The starting design was a nanobody of 119 residues directed against a putative S-adenosylmethionine-dependent methyltransferase from Actinomycetes. All structures and outcomes described here were computed, so every statement about binding is a prediction rather than a measurement.

Target sequence: MYDVIKQAYAKRAPEYVEALGSIQDMSPQDIVLISEWGRMVSGPVLDAGSGPGHWTDLLRTLDCEVVGLDMVSEFIGIAQNRFPSTNFVLGELSEIPFKSSSLGGILAWYSLIHLRPDDWALVLSEFSRTLKPDGSLLLGAFLGEQGAPFEHAITTAYYWSEIELLKQLESAGFKAISVHSRHTDGIRPHLDVLAQRC

Starting nanobody: QVQLVESGGGLVQPGGSLRLSCAASGRLSIFTDINWVRQPPGKGLEWVSGIWGNADRTTYADSVEGRFTIIRDNDKKMVYLQMTSLKTEDTAVYYCARTNLNSPHFFYEGQGTQVTVSS

Residues are numbered sequentially along each chain, not by an antibody scheme. The binder's first complementarity-determining region (CDR1) lay against a target helix, where binder Arg27 formed salt bridges with target Glu15 and Glu18. Its CDR3 loop, from Arg98 to Phe107, reached across target Tyr16, Asp25, His152 and His190. Binder Trp47 and Trp52 rested on the target loop spanning Thr184 to Arg188.

## Mutant 1: L101M

Binder Leu101, which lay against target His152, became the more flexible methionine. Predicted affinity hardly moved, and the starting design was retained. Met101 kept that contact and reached target Ala153, while binder Asn54 and Ser103 also gained contacts, none of which translated into a clear advantage.

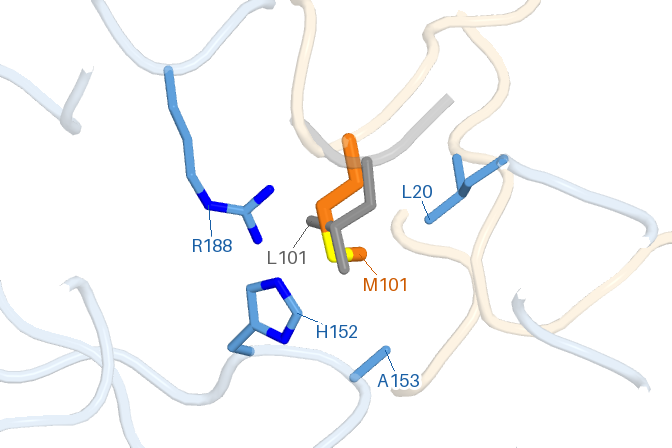
L101M near target His152 and Ala153, with the old side chain in gray, the new one in orange and target residues in blue. Each close-up shows one of several predicted models, with close polar atoms joined by dashes; the text counts only contacts that most of the models share.

## Mutant 2: S103L and P104R

Leucine replaced binder Ser103, which only grazed target Asp25 and Ser27, and arginine replaced Pro104, which rested on target His190. The pair ranked far lower than the start. No reliable bound arrangement emerged; the larger side chains may have crowded CDR3, but their effects could not be separated.

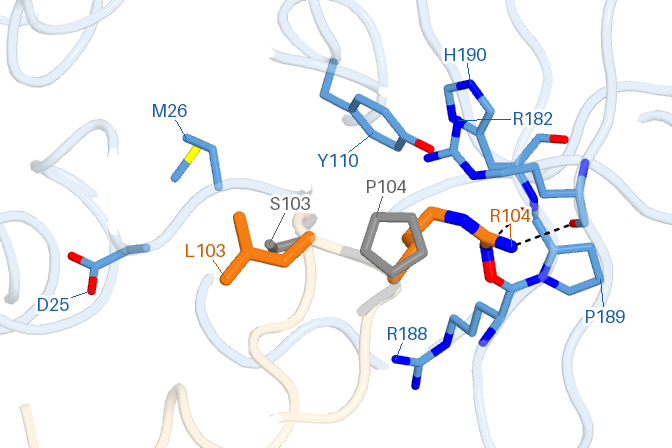
S103L and P104R among target Asp25, Met26, Arg182 and His190.

## Mutant 3: L101V and N102Y

Binder Leu101, beside target His152, was shortened to valine. Tyrosine replaced binder Asn102, which hydrogen-bonded to target Tyr16 and His152 and touched Tyr110. Predicted affinity fell. Val101 made only glancing contact, whereas Tyr102 touched more of the target and exchanged the hydrogen bond to target Tyr16 for one to Tyr9. The added surface perhaps failed to compensate for the original polar fit.

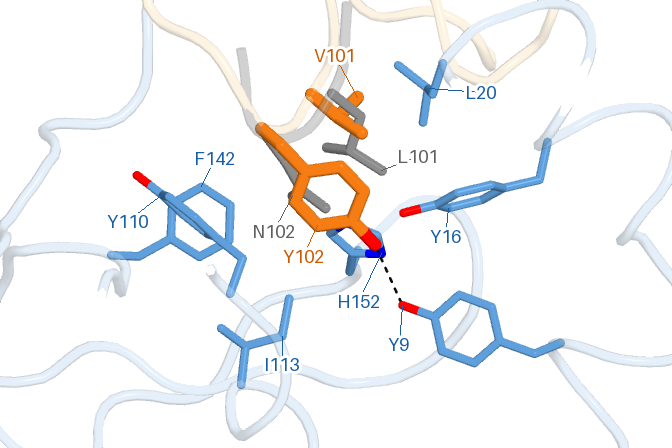
L101V and N102Y with target Tyr9, Tyr16, Tyr110 and His152.

## Mutant 4: N100F

Binder Asn100 hydrogen-bonded to the backbone of target Ala19 and lay against Leu20. Changing it to phenylalanine was expected to hurt binding severely. The complex could not be modelled with confidence, but a phenyl ring cannot form that bond and may have been too bulky.

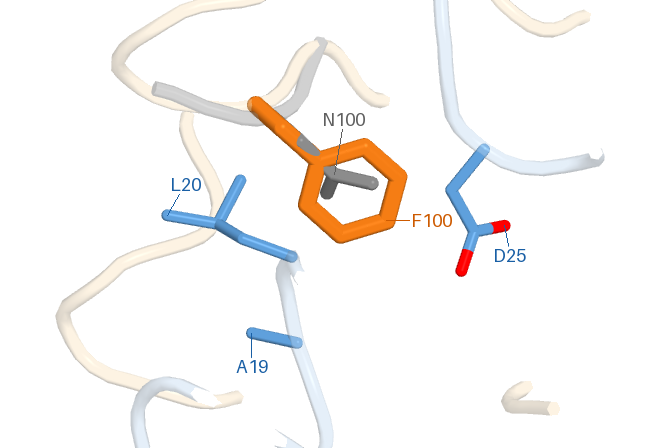
N100F beside target Ala19, Leu20 and Asp25.

## Mutant 5: P104S

Serine took the place of binder Pro104, the CDR3 residue against target His190. The mutant ranked about level with the start and was not kept. Ser104 hydrogen-bonded to target Arg182 instead, which suggested an even trade of packing for a polar contact.

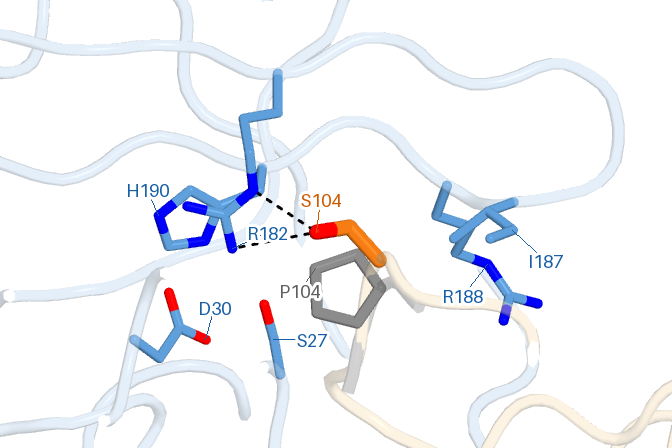
P104S near target Arg182 and His190.

## Mutant 6: R27H and N102S

Histidine replaced binder Arg27, the partner of target Glu15 and Glu18, while serine replaced Asn102, the partner of target Tyr16 and His152. Together they lowered predicted affinity. Both new side chains merely brushed the target. The lost salt bridges and hydrogen bonds probably outweighed new packing by binder Ser103 and Pro104.

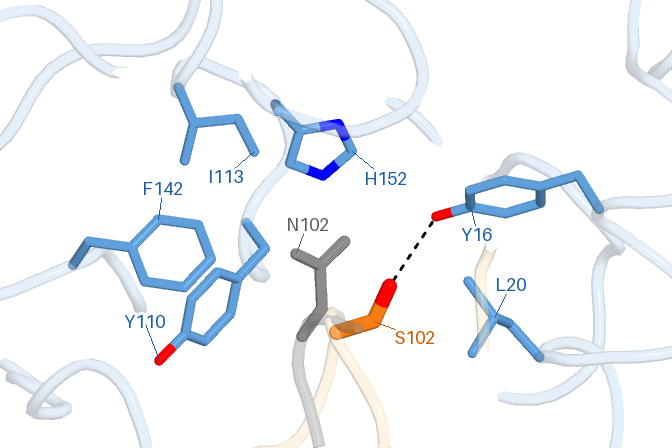
N102S with target Tyr16, Leu20, Tyr110 and His152.

## Mutant 7: R98N

At the base of CDR3, binder Arg98 formed a salt bridge with target Asp25. With asparagine there, the design ranked lower. Asn98 had no lasting contact with the target, presumably because the short, neutral side chain could neither reach the carboxylate nor balance its charge.

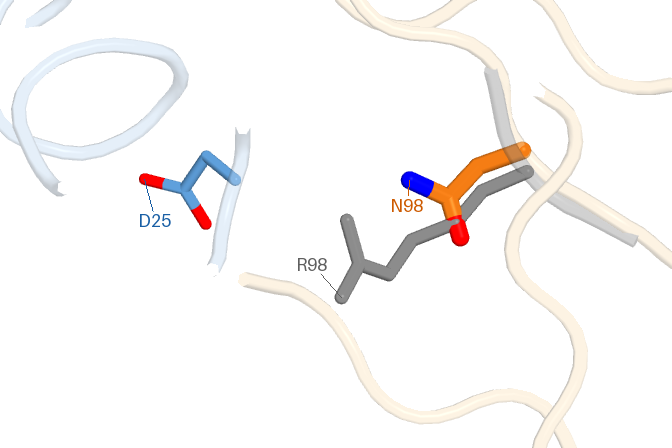
R98N and target Asp25.

## Mutant 8: N100R and F106S

Binder Asn100, which met target Ala19 and Leu20, became arginine, and Phe106, which covered target Thr184 and Ile187, became serine. Predicted affinity fell sharply. With no dependable model of the complex, the loss of a backbone hydrogen bond and the loss of nonpolar packing both remained possible causes.

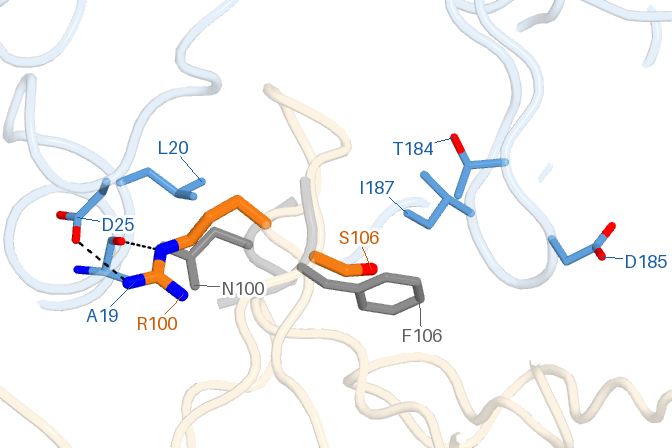
N100R and F106S with target Ala19, Leu20, Thr184 and Ile187.

## Mutant 9: F31W

In CDR1, binder Phe31 nestled between the target helix from Arg12 to Leu20 and target Ala153 and Ile154. Enlarging it to tryptophan left the design ranked far lower. The binder could no longer be placed confidently, suggesting that the hollow had room for a phenyl ring but not an indole.

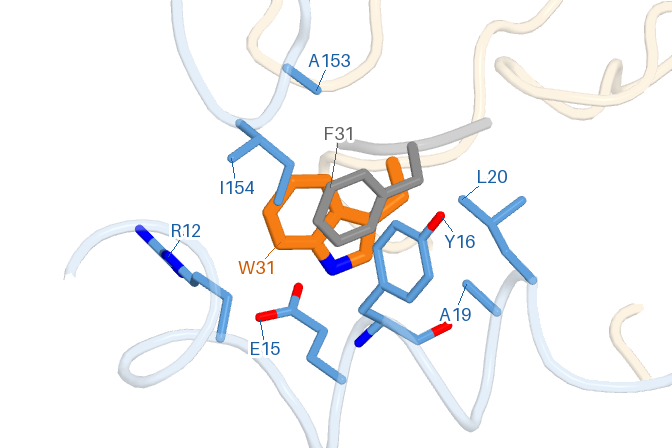
F31W amid target Arg12, Tyr16, Ala19, Ala153 and Ile154.

## Mutant 10: P104Y

Binder Pro104, against target His190, was exchanged for tyrosine. This mutation was expected to hurt binding. Yet Tyr104 retained the contact and hydrogen-bonded to target Asp30 and Arg182. The contacts did not explain the decline, although accommodating the ring may have strained the loop.

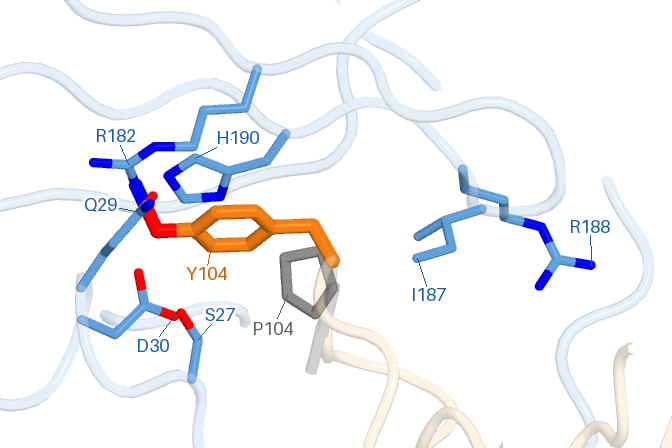
P104Y near target Ser27, Asp30, Arg182 and His190.

## Mutant 11: W52D and L101V

Aspartate replaced binder Trp52, a CDR2 residue lying on target Arg188, and valine replaced Leu101 beside target His152. Predicted affinity rose, and both mutations were carried forward in the best design so far. Val101 still touched target His152, but Asp52 made no persistent contact, and binder Arg57 now sat near the like-charged target Arg188. The contacts offered no clear explanation; the acid may have tempered the local positive charge, but neither mutation was tested alone.

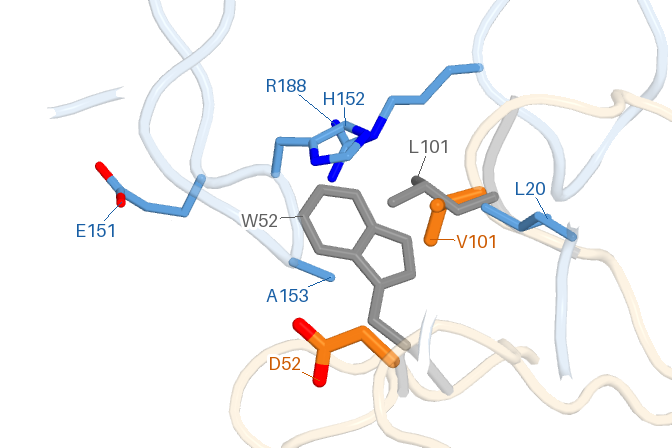
W52D and L101V with target His152, Ala153 and Arg188.

## Mutant 12: I30D and F107L

Binder Ile30, which touched target Arg12 and made a backbone hydrogen bond with Glu15, became aspartate. Binder Phe107, against target Asp25, became leucine. The mutant ranked far below the best design so far. Leu107 kept its contact, while Asp30 paired with target Arg12 but approached the negative Glu15. Repulsion may have contributed, as may the hydrogen bonds that binder Asn100 and Ser103 lost with the target backbone.

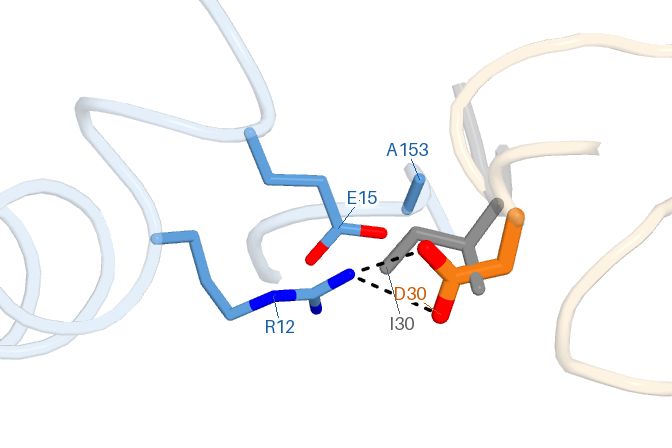
I30D beside target Arg12, Glu15 and Ala153.

## Mutant 13: N100Y

Tyrosine was substituted for binder Asn100, which bonded to the backbone of target Ala19 and touched Leu20. Predicted affinity dropped. Tyr100 lay against target Ala19, Leu20 and Asp25 without the hydrogen bond. Together with the phenylalanine and arginine mutants, this suggested that the position suited a compact polar side chain.

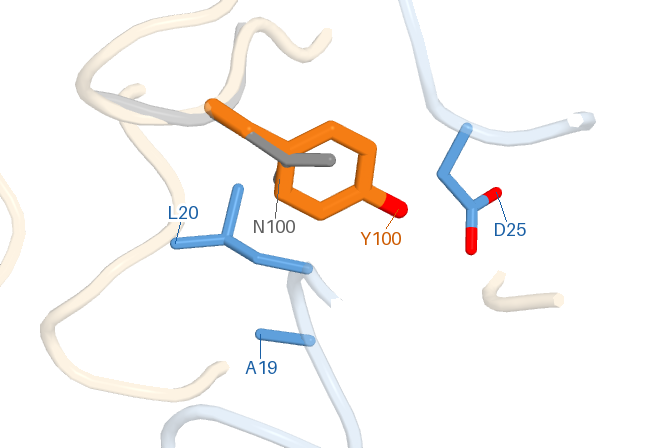
N100Y with target Ala19, Leu20 and Asp25.

## Mutant 14: N35F and S103D

Binder Asn35, which skimmed target Gly186, became phenylalanine. Aspartate replaced Ser103, which by now touched target Met26 and hydrogen-bonded to the backbone of Asp25 and Ser27. The combination ranked lower. Phe35 settled on target Gly186, but Asp103 kept only the bond to target Ser27 and came near the acidic Asp30. That repulsion, along with contacts lost by binder Thr99 and Asn100, plausibly accounted for the result.

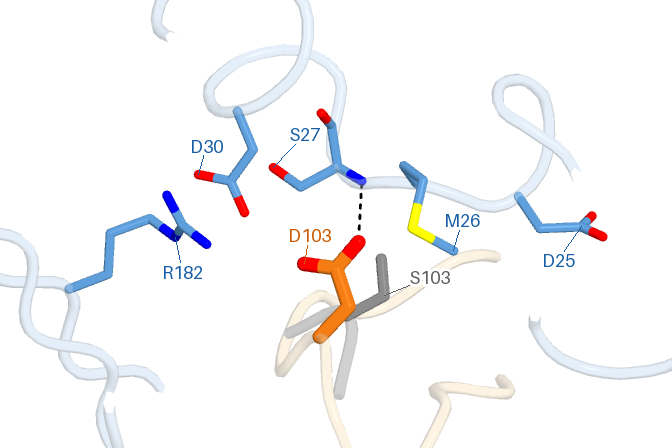
S103D near target Asp25, Met26, Ser27 and Asp30.

## Mutant 15: S29R and S103H

Arginine replaced binder Ser29, a hydrogen-bond partner of target Glu15, and histidine replaced Ser103, which followed the target backbone from Asp25 to Ser27. A large fall in predicted affinity resulted. Arg29 gained a salt bridge to target Glu18, but His103 lacked the serine's hydrogen bonds, and binder Arg98 and Thr99 lost their contacts. The larger residues may have shifted how CDR3 sat.

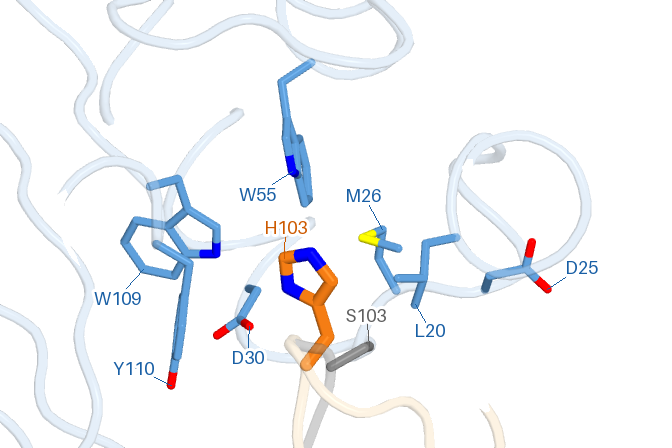
S103H among target Asp25, Met26, Asp30 and Tyr110.

## Mutant 16: N102D

Binder Asn102, hydrogen-bonded to target Tyr16 and His152, was changed to the similarly shaped aspartate. The mutation was expected to help, and it joined the best design so far. Asp102 preserved both bonds, and its carboxylate was probably a stronger acceptor than the amide. Elsewhere, binder Phe31 touched target Leu20 and binder Asn100 bonded to the backbone of target Asp25, although the salt bridge from binder Arg98 was lost.

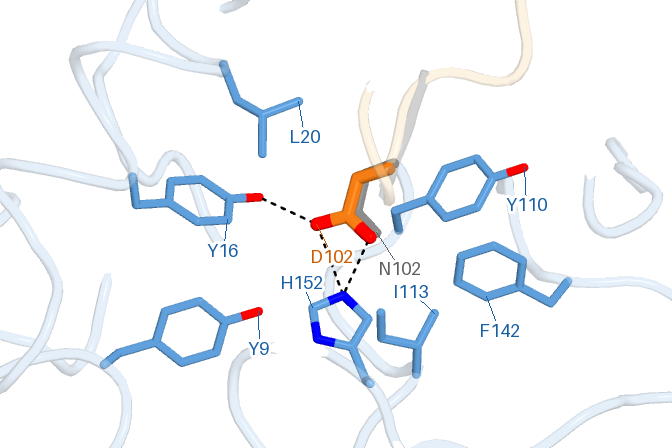
N102D with target Tyr16, Tyr110 and His152.

## Mutant 17: N54D and P104D

Aspartates replaced binder Asn54, which had no stable target contact, and Pro104, which lay on target His190. Predicted affinity was essentially unchanged, so the pair was not retained. Asp54 stayed unengaged. Asp104 formed a salt bridge with target Arg182 and a hydrogen bond with Ser27, gains perhaps offset by the nearby target Asp30 and by contacts lost at binder Ser103.

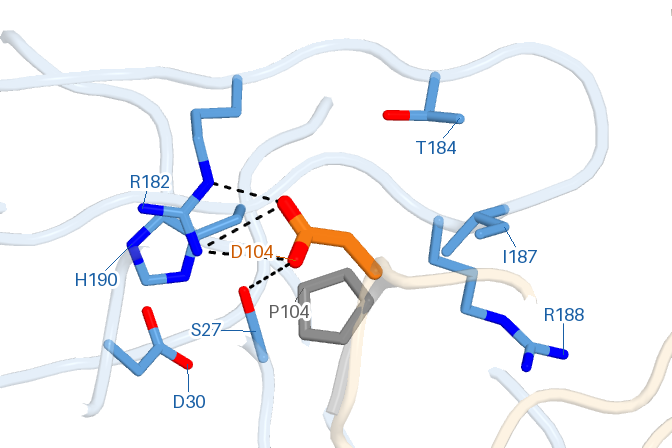
P104D near target Ser27, Asp30, Arg182 and Ile187.

## Mutant 18: P104D and F106P

Binder Pro104, on target His190, became aspartate, while Phe106, spread over target Thr184, Gly186 and Ile187, became proline. This mutant ranked higher, and both mutations were kept. Asp104 paired with target Arg182 and touched His190, though it remained near Asp30. Pro106 contacted only target Ile187, and binder Ser103 again lost contacts. Proline may have restored rigidity to the loop and positioned the aspartate, but its contribution was not isolated.

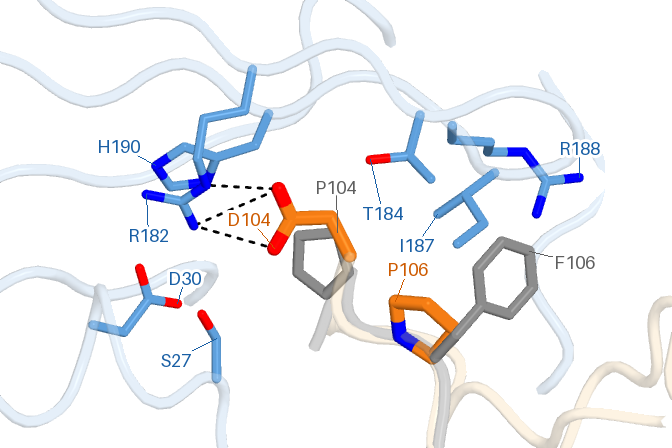
P104D and F106P with target Asp30, Arg182, Ile187 and His190.

## The final design and the target's preferences

The best design overall was mutant 18, which carried W52D, L101V, N102D, P104D and F106P. It ranked far higher than the start, and its interface was modelled with confidence.

Final nanobody: QVQLVESGGGLVQPGGSLRLSCAASGRLSIFTDINWVRQPPGKGLEWVSGIDGNADRTTYADSVEGRFTIIRDNDKKMVYLQMTSLKTEDTAVYYCARTNVDSDHPFYEGQGTQVTVSS

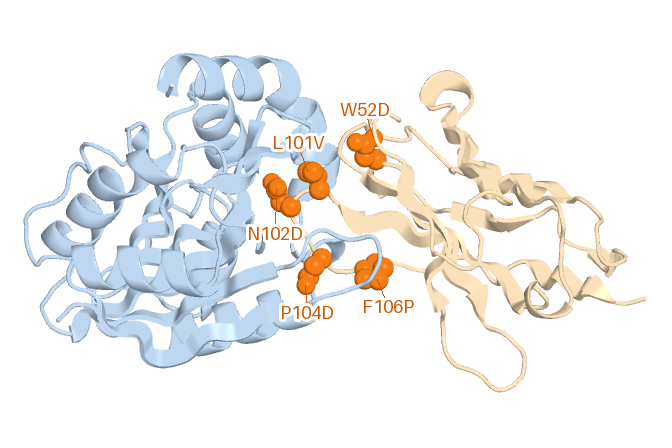
The final complex, with the target in pale blue, the binder in pale orange and side chains that differ from the start as orange spheres.

Along the target helix, the predictions favored keeping CDR1 intact: Phe31 in the hollow beside target Tyr16, nonpolar Ile30 against target Arg12, and positive Arg27 and small polar Ser29 facing the target's glutamates. In CDR3, they favored compact polar residues, with Asn100 at the backbone of target Ala19, Asp102 between target Tyr16 and His152, and serine at binder position 103. An acid at 104, facing target Arg182, was favored together with Pro106 on target Ile187, as was the binder pair Asp52 and Val101. Binder Arg98 was preferred to asparagine, although its salt bridge did not persist.

The predictions disfavored larger side chains at binder positions 31 and 100, tyrosine at 104, and combinations that placed bulk at 102 or 103 or an acid at 30 or 103. Additional contacts alone were a poor guide, and the modelled interface generally favored side chains that matched the available space and preserved its hydrogen bonds.